The binder covers a stretch of strands and neighbouring loops on the major sperm protein of Crucibulum laeve, a surface that mixes charged side chains with aromatic and other nonpolar ones. It is a 67-residue minibinder that meets this surface with two helices. All structures and binding effects here are computed predictions, not experimental results.

Target sequence: MAYEMPIHILPYFPPQSPTSMSVQISSISAKVPINRKTKYHFVEATLNGERIAIQEFHKGNELAQYPFRPPYSLRSGATLKIQIKRKHRFRKDEILIETDFTTEIARKHLEEENTSELTDRVLKSHTNFEIRLSFGMRSCKVFWIAWGQAASSSICS

Starting binder: DILRIILETLLAMIRSIDDILNILYELEDKAGDRGKEEIQNIKQRLFNIERDLFGMIHEVRERIEAQ

The two are predicted to dock like this:
Amino acid sequence: MAYEMPIHILPYFPPQSPTSMSVQISSISAKVPINRKTKYHFVEATLNGERIAIQEFHKGNELAQYPFRPPYSLRSGATLKIQIKRKHRFRKDEILIETDFTTEIARKHLEEENTSELTDRVLKSHTNFEIRLSFGMRSCKVFWIAWGQAASSSICS
Amino acid sequence: DILRIILETLLAMIRSIDDILNILYELEDKAGDRGKEEIQNIKQRLFNIERDLFGMIHEVRERIEAQ
């Protein structure tokens, strides 16, 4: 039995075994209240106490986004803590809102969407504060190649 | 262990960039409107460098765990 059909019948990648799949985080998005006093705010992500992402809110802008390059593979058992903070020069930064993210939380969201593809979900919302995350289930190495080239032709999509 | 030396070096680079950013915050408070705009551009470039460093740190940690 031989394949005689064009390549477009075959998906970009065969289904991966469960052990080769991981939660891939592509970006963090954050929102702060409309407030002319919102200076030197930033969104920060830590994993086991170690900072892995930081993005400042631009002056006068309610929105900040941190794209992971390459996408961040979150391991089972790890807790990603995402915080919106106010910067202080001479004392500890102030936590305004925070949330935790785990592979269990990711799986629950993806099951609700009935998808393994990239999804964008609000993780925490309070008043006009918001933390959003873009994530999916993908093979880490394939996603790195497609994302790292910033190519119009993504192998994973 | 060479991977751990690389990791420690990357983390030191992050700390150095953080120190520069703190200085830029102080200068930004004192600057006029044009100066603030230029400092904001420099800060964004430094945050972009930190983003690349975080990616390298992640990769190095993955390799250390694979040993």
């Amino acid at each position: 039995m031989a394949y005689e059909m064009p390549i477009h019948i075959l998906p970009y990648f065969p289904p991966q075994s469960p052990t080769s799949m991981s939660v891939q985080i592509s970006s963090i998005s954050a929102k702060v209240p409309i407030n002319r006093k919102t200076k030197y705010h930033f969104v920060e992500a830590t994993l086991n106490g170690e900072r892995i992402a930081i993005q400042e809110f631009h002056k006068g802008n309610e929105l900040a986004q941190y794209p992971f390059r390459p996408p961040y593979s979150l391991r089972s058992g790890a807790t990603l803590k995402i915080q919106i903070k106010r910067k202080h020069r001479f004392r500890k930064d102030e936590i305004l809102i925070e949330t935790d993210f785990t592979t269990e939380i990711a799986r629950k969201h993806l099951e609700e969407e009935n998808t393994s593809e990239l999804t964008d979900r609000v993780l925490k919302s309070h008043t006009n504060f918001e933390i959003r995350l873009s994530f999916g289930m993908r093979s880490c190495k394939v996603f790195w190649i497609a994302w790292g080239q910033a190519a119009s032709s993504s192998i994973c999509s | 262990d060479i991977l751990r030396i690389i990791l420690e070096t990357l983390l030191a680079m992050i700390r150095s960039i953080d120190d520069i950013l703190n200085i830029l915050y102080e200068l930004e408070d004192k600057a006029g409107d044009r100066g603030k705009e230029e400092i904001q551009n420099i800060k964004q470039r430094l945050f972009n460098i930190e983003r690349d460093l975080f990616g390298m740190i992640h990769e190095v940690r993955e390799r250390i765990e694979a040993q």

Each step changes the binder and is compared with the best design so far, initially the starting sequence.

## Step 1

Would you expect E28S/R51E/E62M to destabilise the complex?

Prediction: Yes, the complex is likely much less stable. Beforehand, Glu28 in helix 1 rests against target Tyr40. In helix 2, Arg51 lies against target Tyr66 and Pro67, and Glu62 pairs with target Arg75. The variant has no reliable pose, and no single change can be blamed.

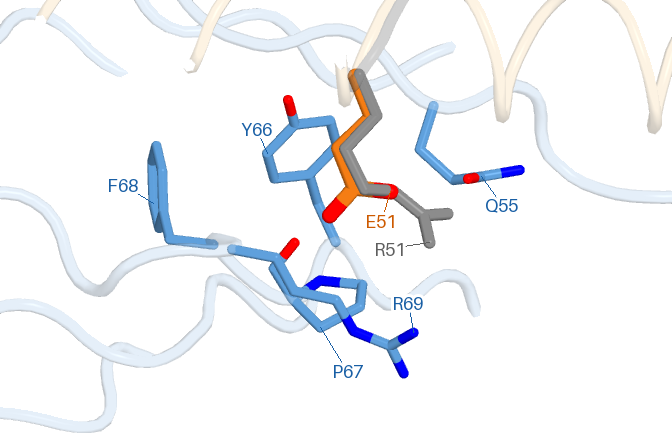
R51E overlaid on the earlier pose near target Tyr66, Pro67 and Arg69, with the old side chain gray, the new one orange and target residues blue. The close-ups each come from a single predicted structure, whose polar contacts are dashed; the text follows the consensus of the predictions, so the two can differ.

## Step 2

Before R51Q goes on the order sheet, is it predicted to hurt binding?

Prediction: Yes, modelled binding suffers badly. Glutamine removes a positive charge close to target Arg69, which might seem helpful, yet the binder cannot be placed with confidence. The old contacts do not explain why.

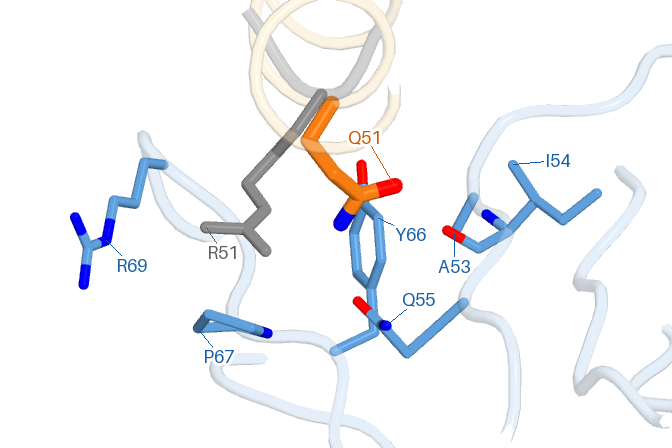
R51Q overlaid on the earlier pose near target Tyr66, Pro67 and Arg69.

## Step 3

Does E28L compromise predicted recognition of the target?

Prediction: Yes, severely. Leucine replaces the glutamate beside target Tyr40, and no dependable pose emerges. This site may need a polar tip, which leucine lacks.

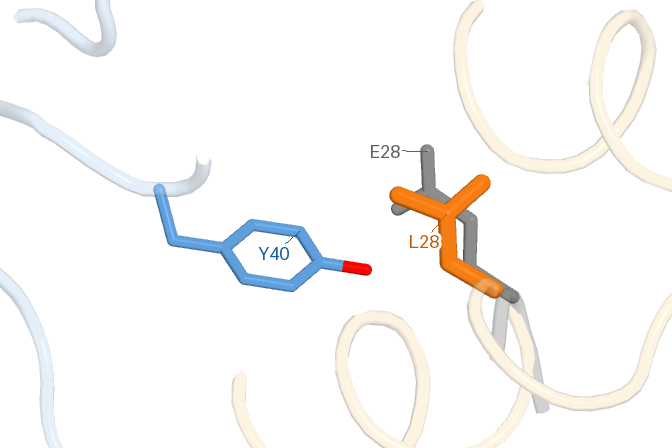
E28L overlaid on the earlier pose beside target Tyr40.

## Step 4

Would you expect G55S to destabilise the complex?

Prediction: No, stability likely stays about the same. Gly55 in helix 2 only grazes target Arg69, whereas serine hydrogen-bonds to that residue's backbone. The bond brings no clear gain, perhaps because it replaces bonds to water, and glycine stays.

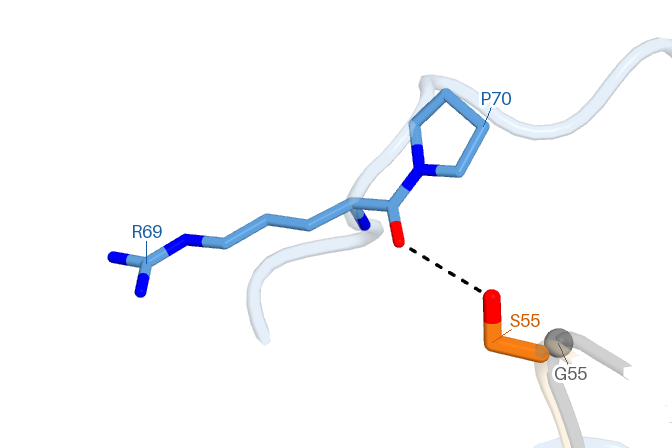
G55S with target Arg69 and Pro70.

## Step 5

Before ordering E28L/F54L/H58F, should you expect weaker binding?

Prediction: Yes, much weaker. In helix 2, Phe54 originally covers the target strand from Arg51 to Ile54, and His58 leans on target Tyr72. The variant's placement is uncertain. Since E28L is damaging alone, this says little about the other two changes.

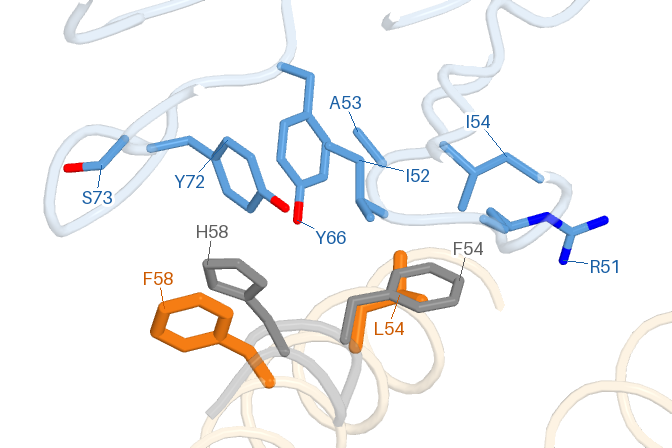
F54L/H58F with target Arg51 to Ile54, Tyr72 and Ser73.

## Step 6

Does R61P compromise modelled recognition?

Prediction: Yes, recognition is heavily compromised. Arg61 in helix 2 forms a salt bridge with target Glu50, and with proline no convincing pose remains. Proline removes the charge and lacks the backbone NH a helix uses, so it may also distort the binder.

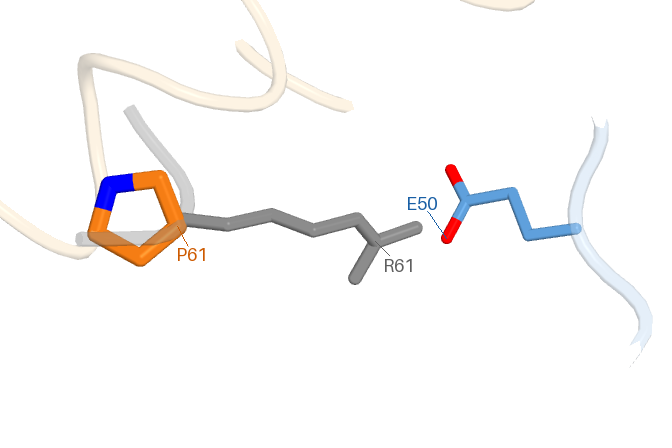
R61P overlaid on the earlier pose near target Glu50.

## Step 7

Would you expect E59M to destabilise the complex?

Prediction: No, the complex is likely stabilised. Glu59 in helix 2 has no lasting target contact, while methionine settles against target Pro70. A flexible nonpolar chain suits a proline ring, which plausibly outweighs the loss of contact between binder Phe54 and target Ile54. This becomes the best design so far.

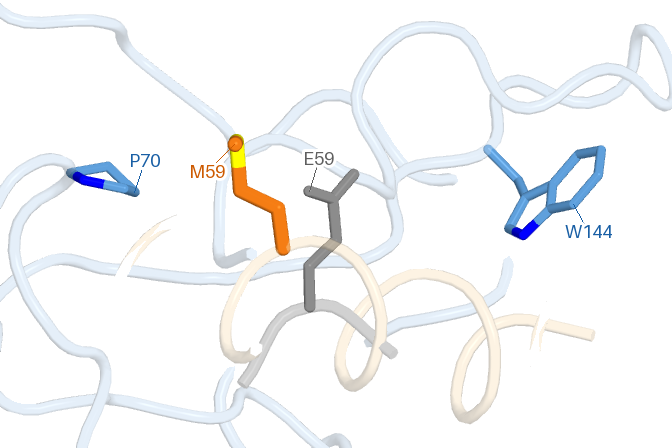
E59M with target Pro70 and Trp144.

## Step 8

Before F54V goes on the order sheet, is it predicted to hurt binding?

Prediction: Yes, modelled binding suffers greatly. Binder Phe54 spans target Arg51, Ile52 and Ala53, and the valine variant finds no trustworthy pose. Valine is probably too short to cover this strand, and it is a poor helix former.

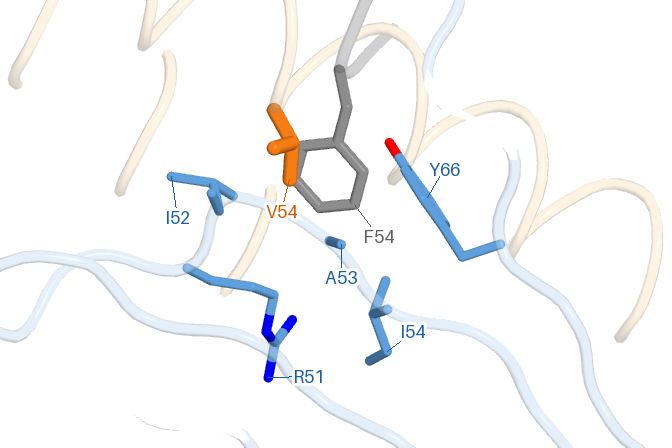
F54V with target Arg51, Ile52 and Ala53.

## Step 9

Does E28Y compromise predicted recognition?

Prediction: Yes, severely. In the best design so far, binder Glu28 both touches target Tyr40 and hydrogen-bonds to it. With tyrosine, the docking is unresolved. A bulky ring may be unable to put its polar group where a slender chain can.

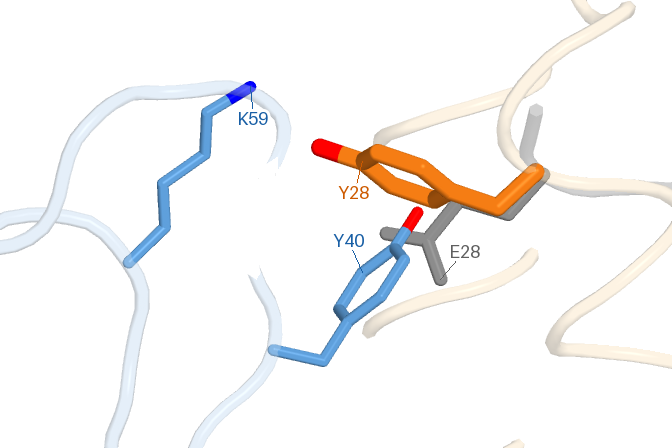
E28Y overlaid on the earlier pose near target Tyr40 and Lys59.

## Step 10

Would you expect F54Y to destabilise the complex?

Prediction: No, the complex is likely much more stable. Tyrosine keeps phenylalanine's contacts with target Arg51, Ile52 and Ala53 and adds a hydrogen bond to that arginine. The hydroxyl seems to supply a polar anchor without sacrificing the ring's coverage. Tyr54 is carried forward with Met59.

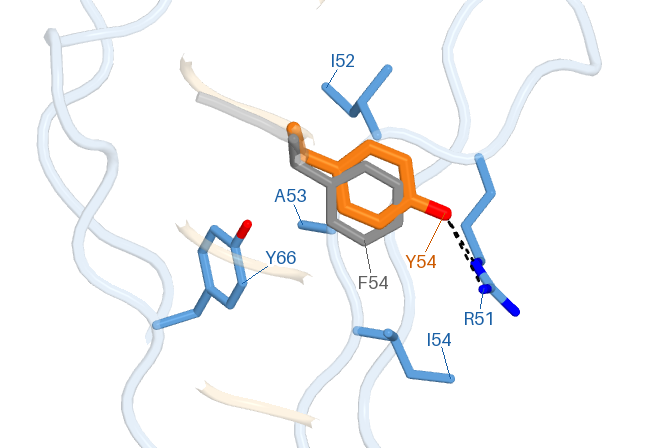
F54Y with target Arg51, Ile52 and Ala53.

## Step 11

Before ordering D18G/Q40N/E65D, should you expect weaker binding?

Prediction: Yes, far weaker. Beforehand, Asp18 in helix 1 pairs with target Arg51. In helix 2, Gln40 brushes target Lys59 and Glu65 pairs with target Arg75. The variant has no reliable pose. Glycine removes a charge and may loosen helix 1, but its effect is not isolated.

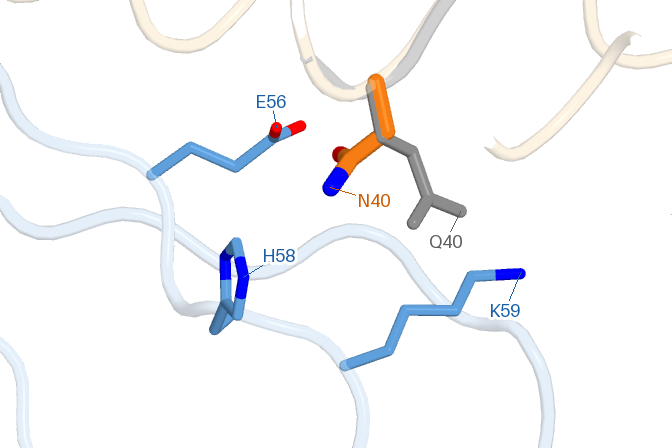
Q40N overlaid on the earlier pose near target Glu56, His58 and Lys59.

## Step 12

Does E28Q compromise modelled recognition?

Prediction: Yes, recognition is compromised. Glutamine still lies against target Tyr40 but loses glutamate's hydrogen bond to it here. That loss may explain the decline, even though binder Gln40 gains a hydrogen bond to target Glu56.

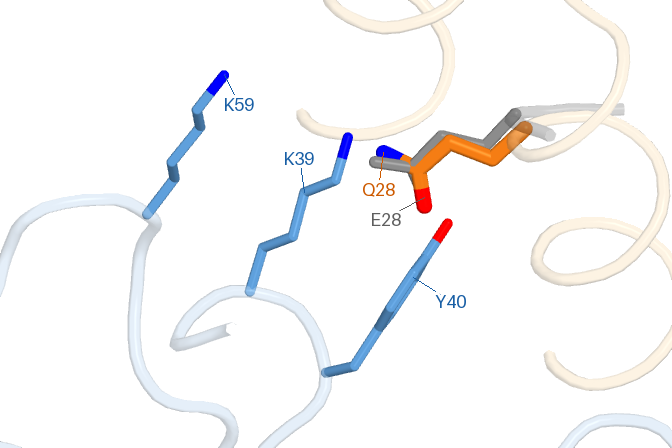
E28Q with target Lys39, Tyr40 and Lys59.

## Step 13

Would you expect E50Q/R61K/E65D to destabilise the complex?

Prediction: No, stability is likely little changed. In helix 2, binder Glu50 gives up its salt bridge to target Arg51, and glutamine only skims that residue and target Ile54. Lys61 preserves the pairing with target Glu50, and Asp65 that with target Arg75. The lost bridge may be dispensable, or the changes may offset each other. None is kept.

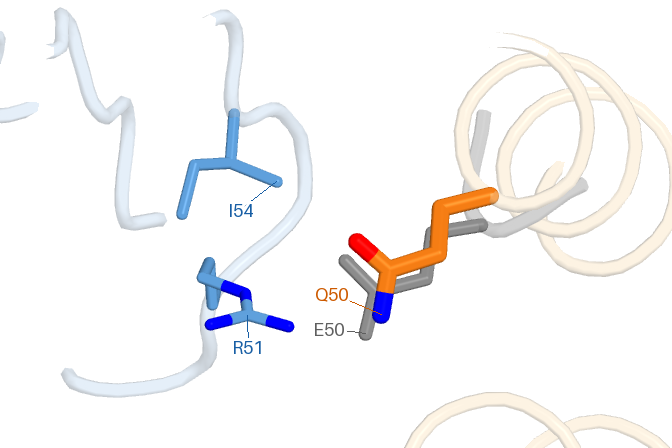
E50Q with target Arg51 and Ile54.

## Step 14

Before E28Q/E50M/R51Q goes on the order sheet, is it predicted to hurt binding?

Prediction: No, it is expected to help. Met50 trades the salt bridge with target Arg51 for nonpolar contact with target Ile54. Gln51 stays against target Tyr66 and Pro67 without placing a like charge near target Arg69. Gln28 keeps the hydrogen bond to target Tyr40 this time, while binder Asp29 loses its own, and binder Gln40 gains one to target Glu56.

Both glutamine changes were harmful alone in earlier designs, so their effects appear to depend on context. E50M is never tested alone and cannot take sole credit. All three are carried forward.

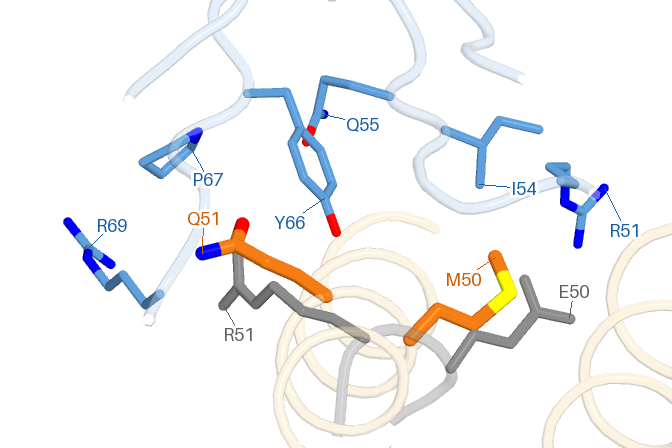
R51Q/E50M with target Arg51, Ile54, Tyr66, Pro67 and Arg69.

## Step 15

Does L3F/I14Q/Y54V compromise predicted recognition?

Prediction: Yes, drastically. In helix 1, Leu3 has no stable target contact and Ile14 only grazes target Arg51, whereas Tyr54 in helix 2 covers the strand and hydrogen-bonds to that arginine. No credible pose remains. Losing the ring is the likeliest cause given step 8, though the other changes may contribute.

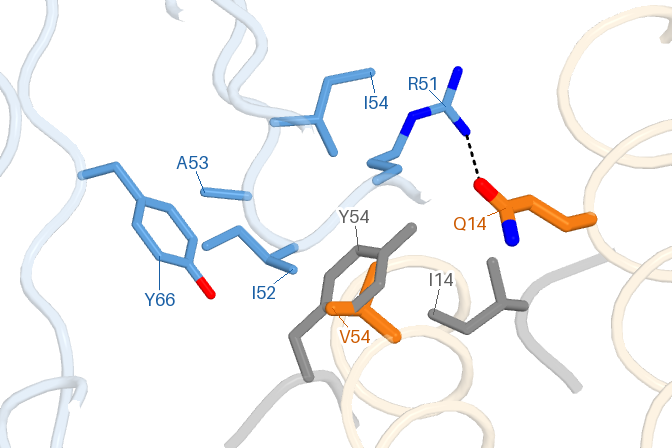
Y54V/I14Q with target Arg51, Ile52 and Ala53.

## Step 16

Would you expect L3M/H58Y/E65Y to destabilise the complex?

Prediction: No, stability likely stays much as it is. Binder position 3 remains out of steady contact. Like histidine, Tyr58 meets target Tyr72 and bonds to the backbone of target Ser73, and it adds contact with Pro70 and a further bond to Ser73. Tyr65 rests against target Arg75, which glutamate by now hardly reaches. The added contacts bring no clear benefit, and the changes are dropped.

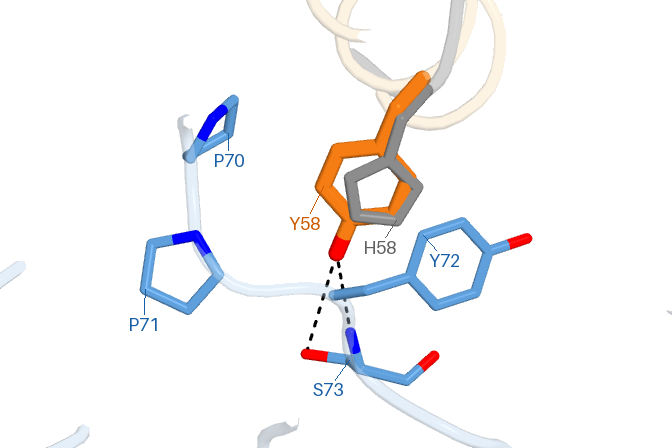
H58Y with target Pro70, Tyr72 and Ser73.

## Step 17

Before ordering I14Q/D18E/F47L, should you expect weaker binding?

Prediction: Yes, much weaker. Beforehand, binder Ile14 and Asp18 sit by target Arg51, the latter in a salt bridge, and Phe47 in helix 2 lies across target Ile54 and Glu56. The variant cannot be docked reliably. A longer acid, a lost ring or a newly polar position 14 could each be responsible.

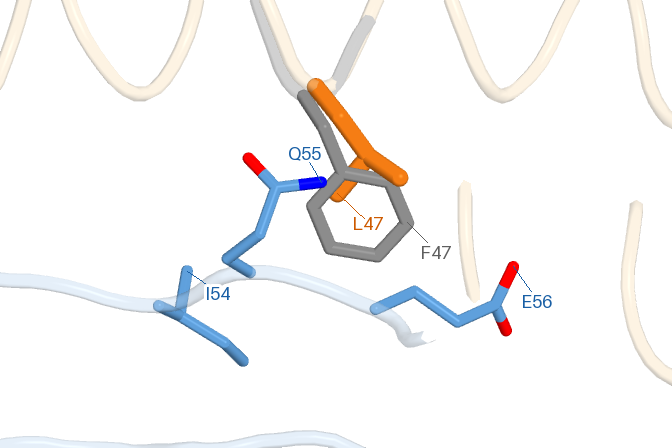
F47L overlaid on the earlier pose near target Ile54, Gln55 and Glu56.

## What the target wants

The best design overall comes from step 14 and carries E28Q/E50M/R51Q/F54Y/E59M. It is predicted to bind far better than the start, with a confidently modelled interface.

Final binder: DILRIILETLLAMIRSIDDILNILYELQDKAGDRGKEEIQNIKQRLFNIMQDLYGMIHMVRERIEAQ

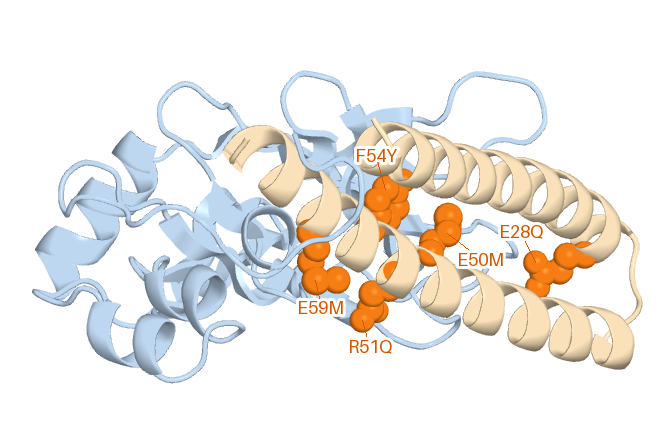
The whole final complex, with the target pale blue, the binder pale orange and side chains that differ from the start as orange spheres.

The predictions favor an aromatic ring at binder position 54, preferably tyrosine, to cover the target strand and hydrogen-bond to its Arg51. They also favor methionine at 59 against target Pro70. Methionine at 50, against target Ile54, is supported only together with glutamines at 28 and 51. Position 28 seems to need a slender polar chain that hydrogen-bonds to target Tyr40.

Binder Tyr25, Phe47 and His58 supply further ring contacts. Around them, binder Asp18, Asp29, Lys43 and Glu62 pair with target Arg51, Arg89, Glu56 and Arg75, respectively. These contacts are present in the final model, but none is tested alone.

The predictions argue against valine at 54, leucine or tyrosine at 28, proline at 61, and introducing either glutamine by itself. Extra contacts around target Arg69 and Ser73 offer no clear predicted gain.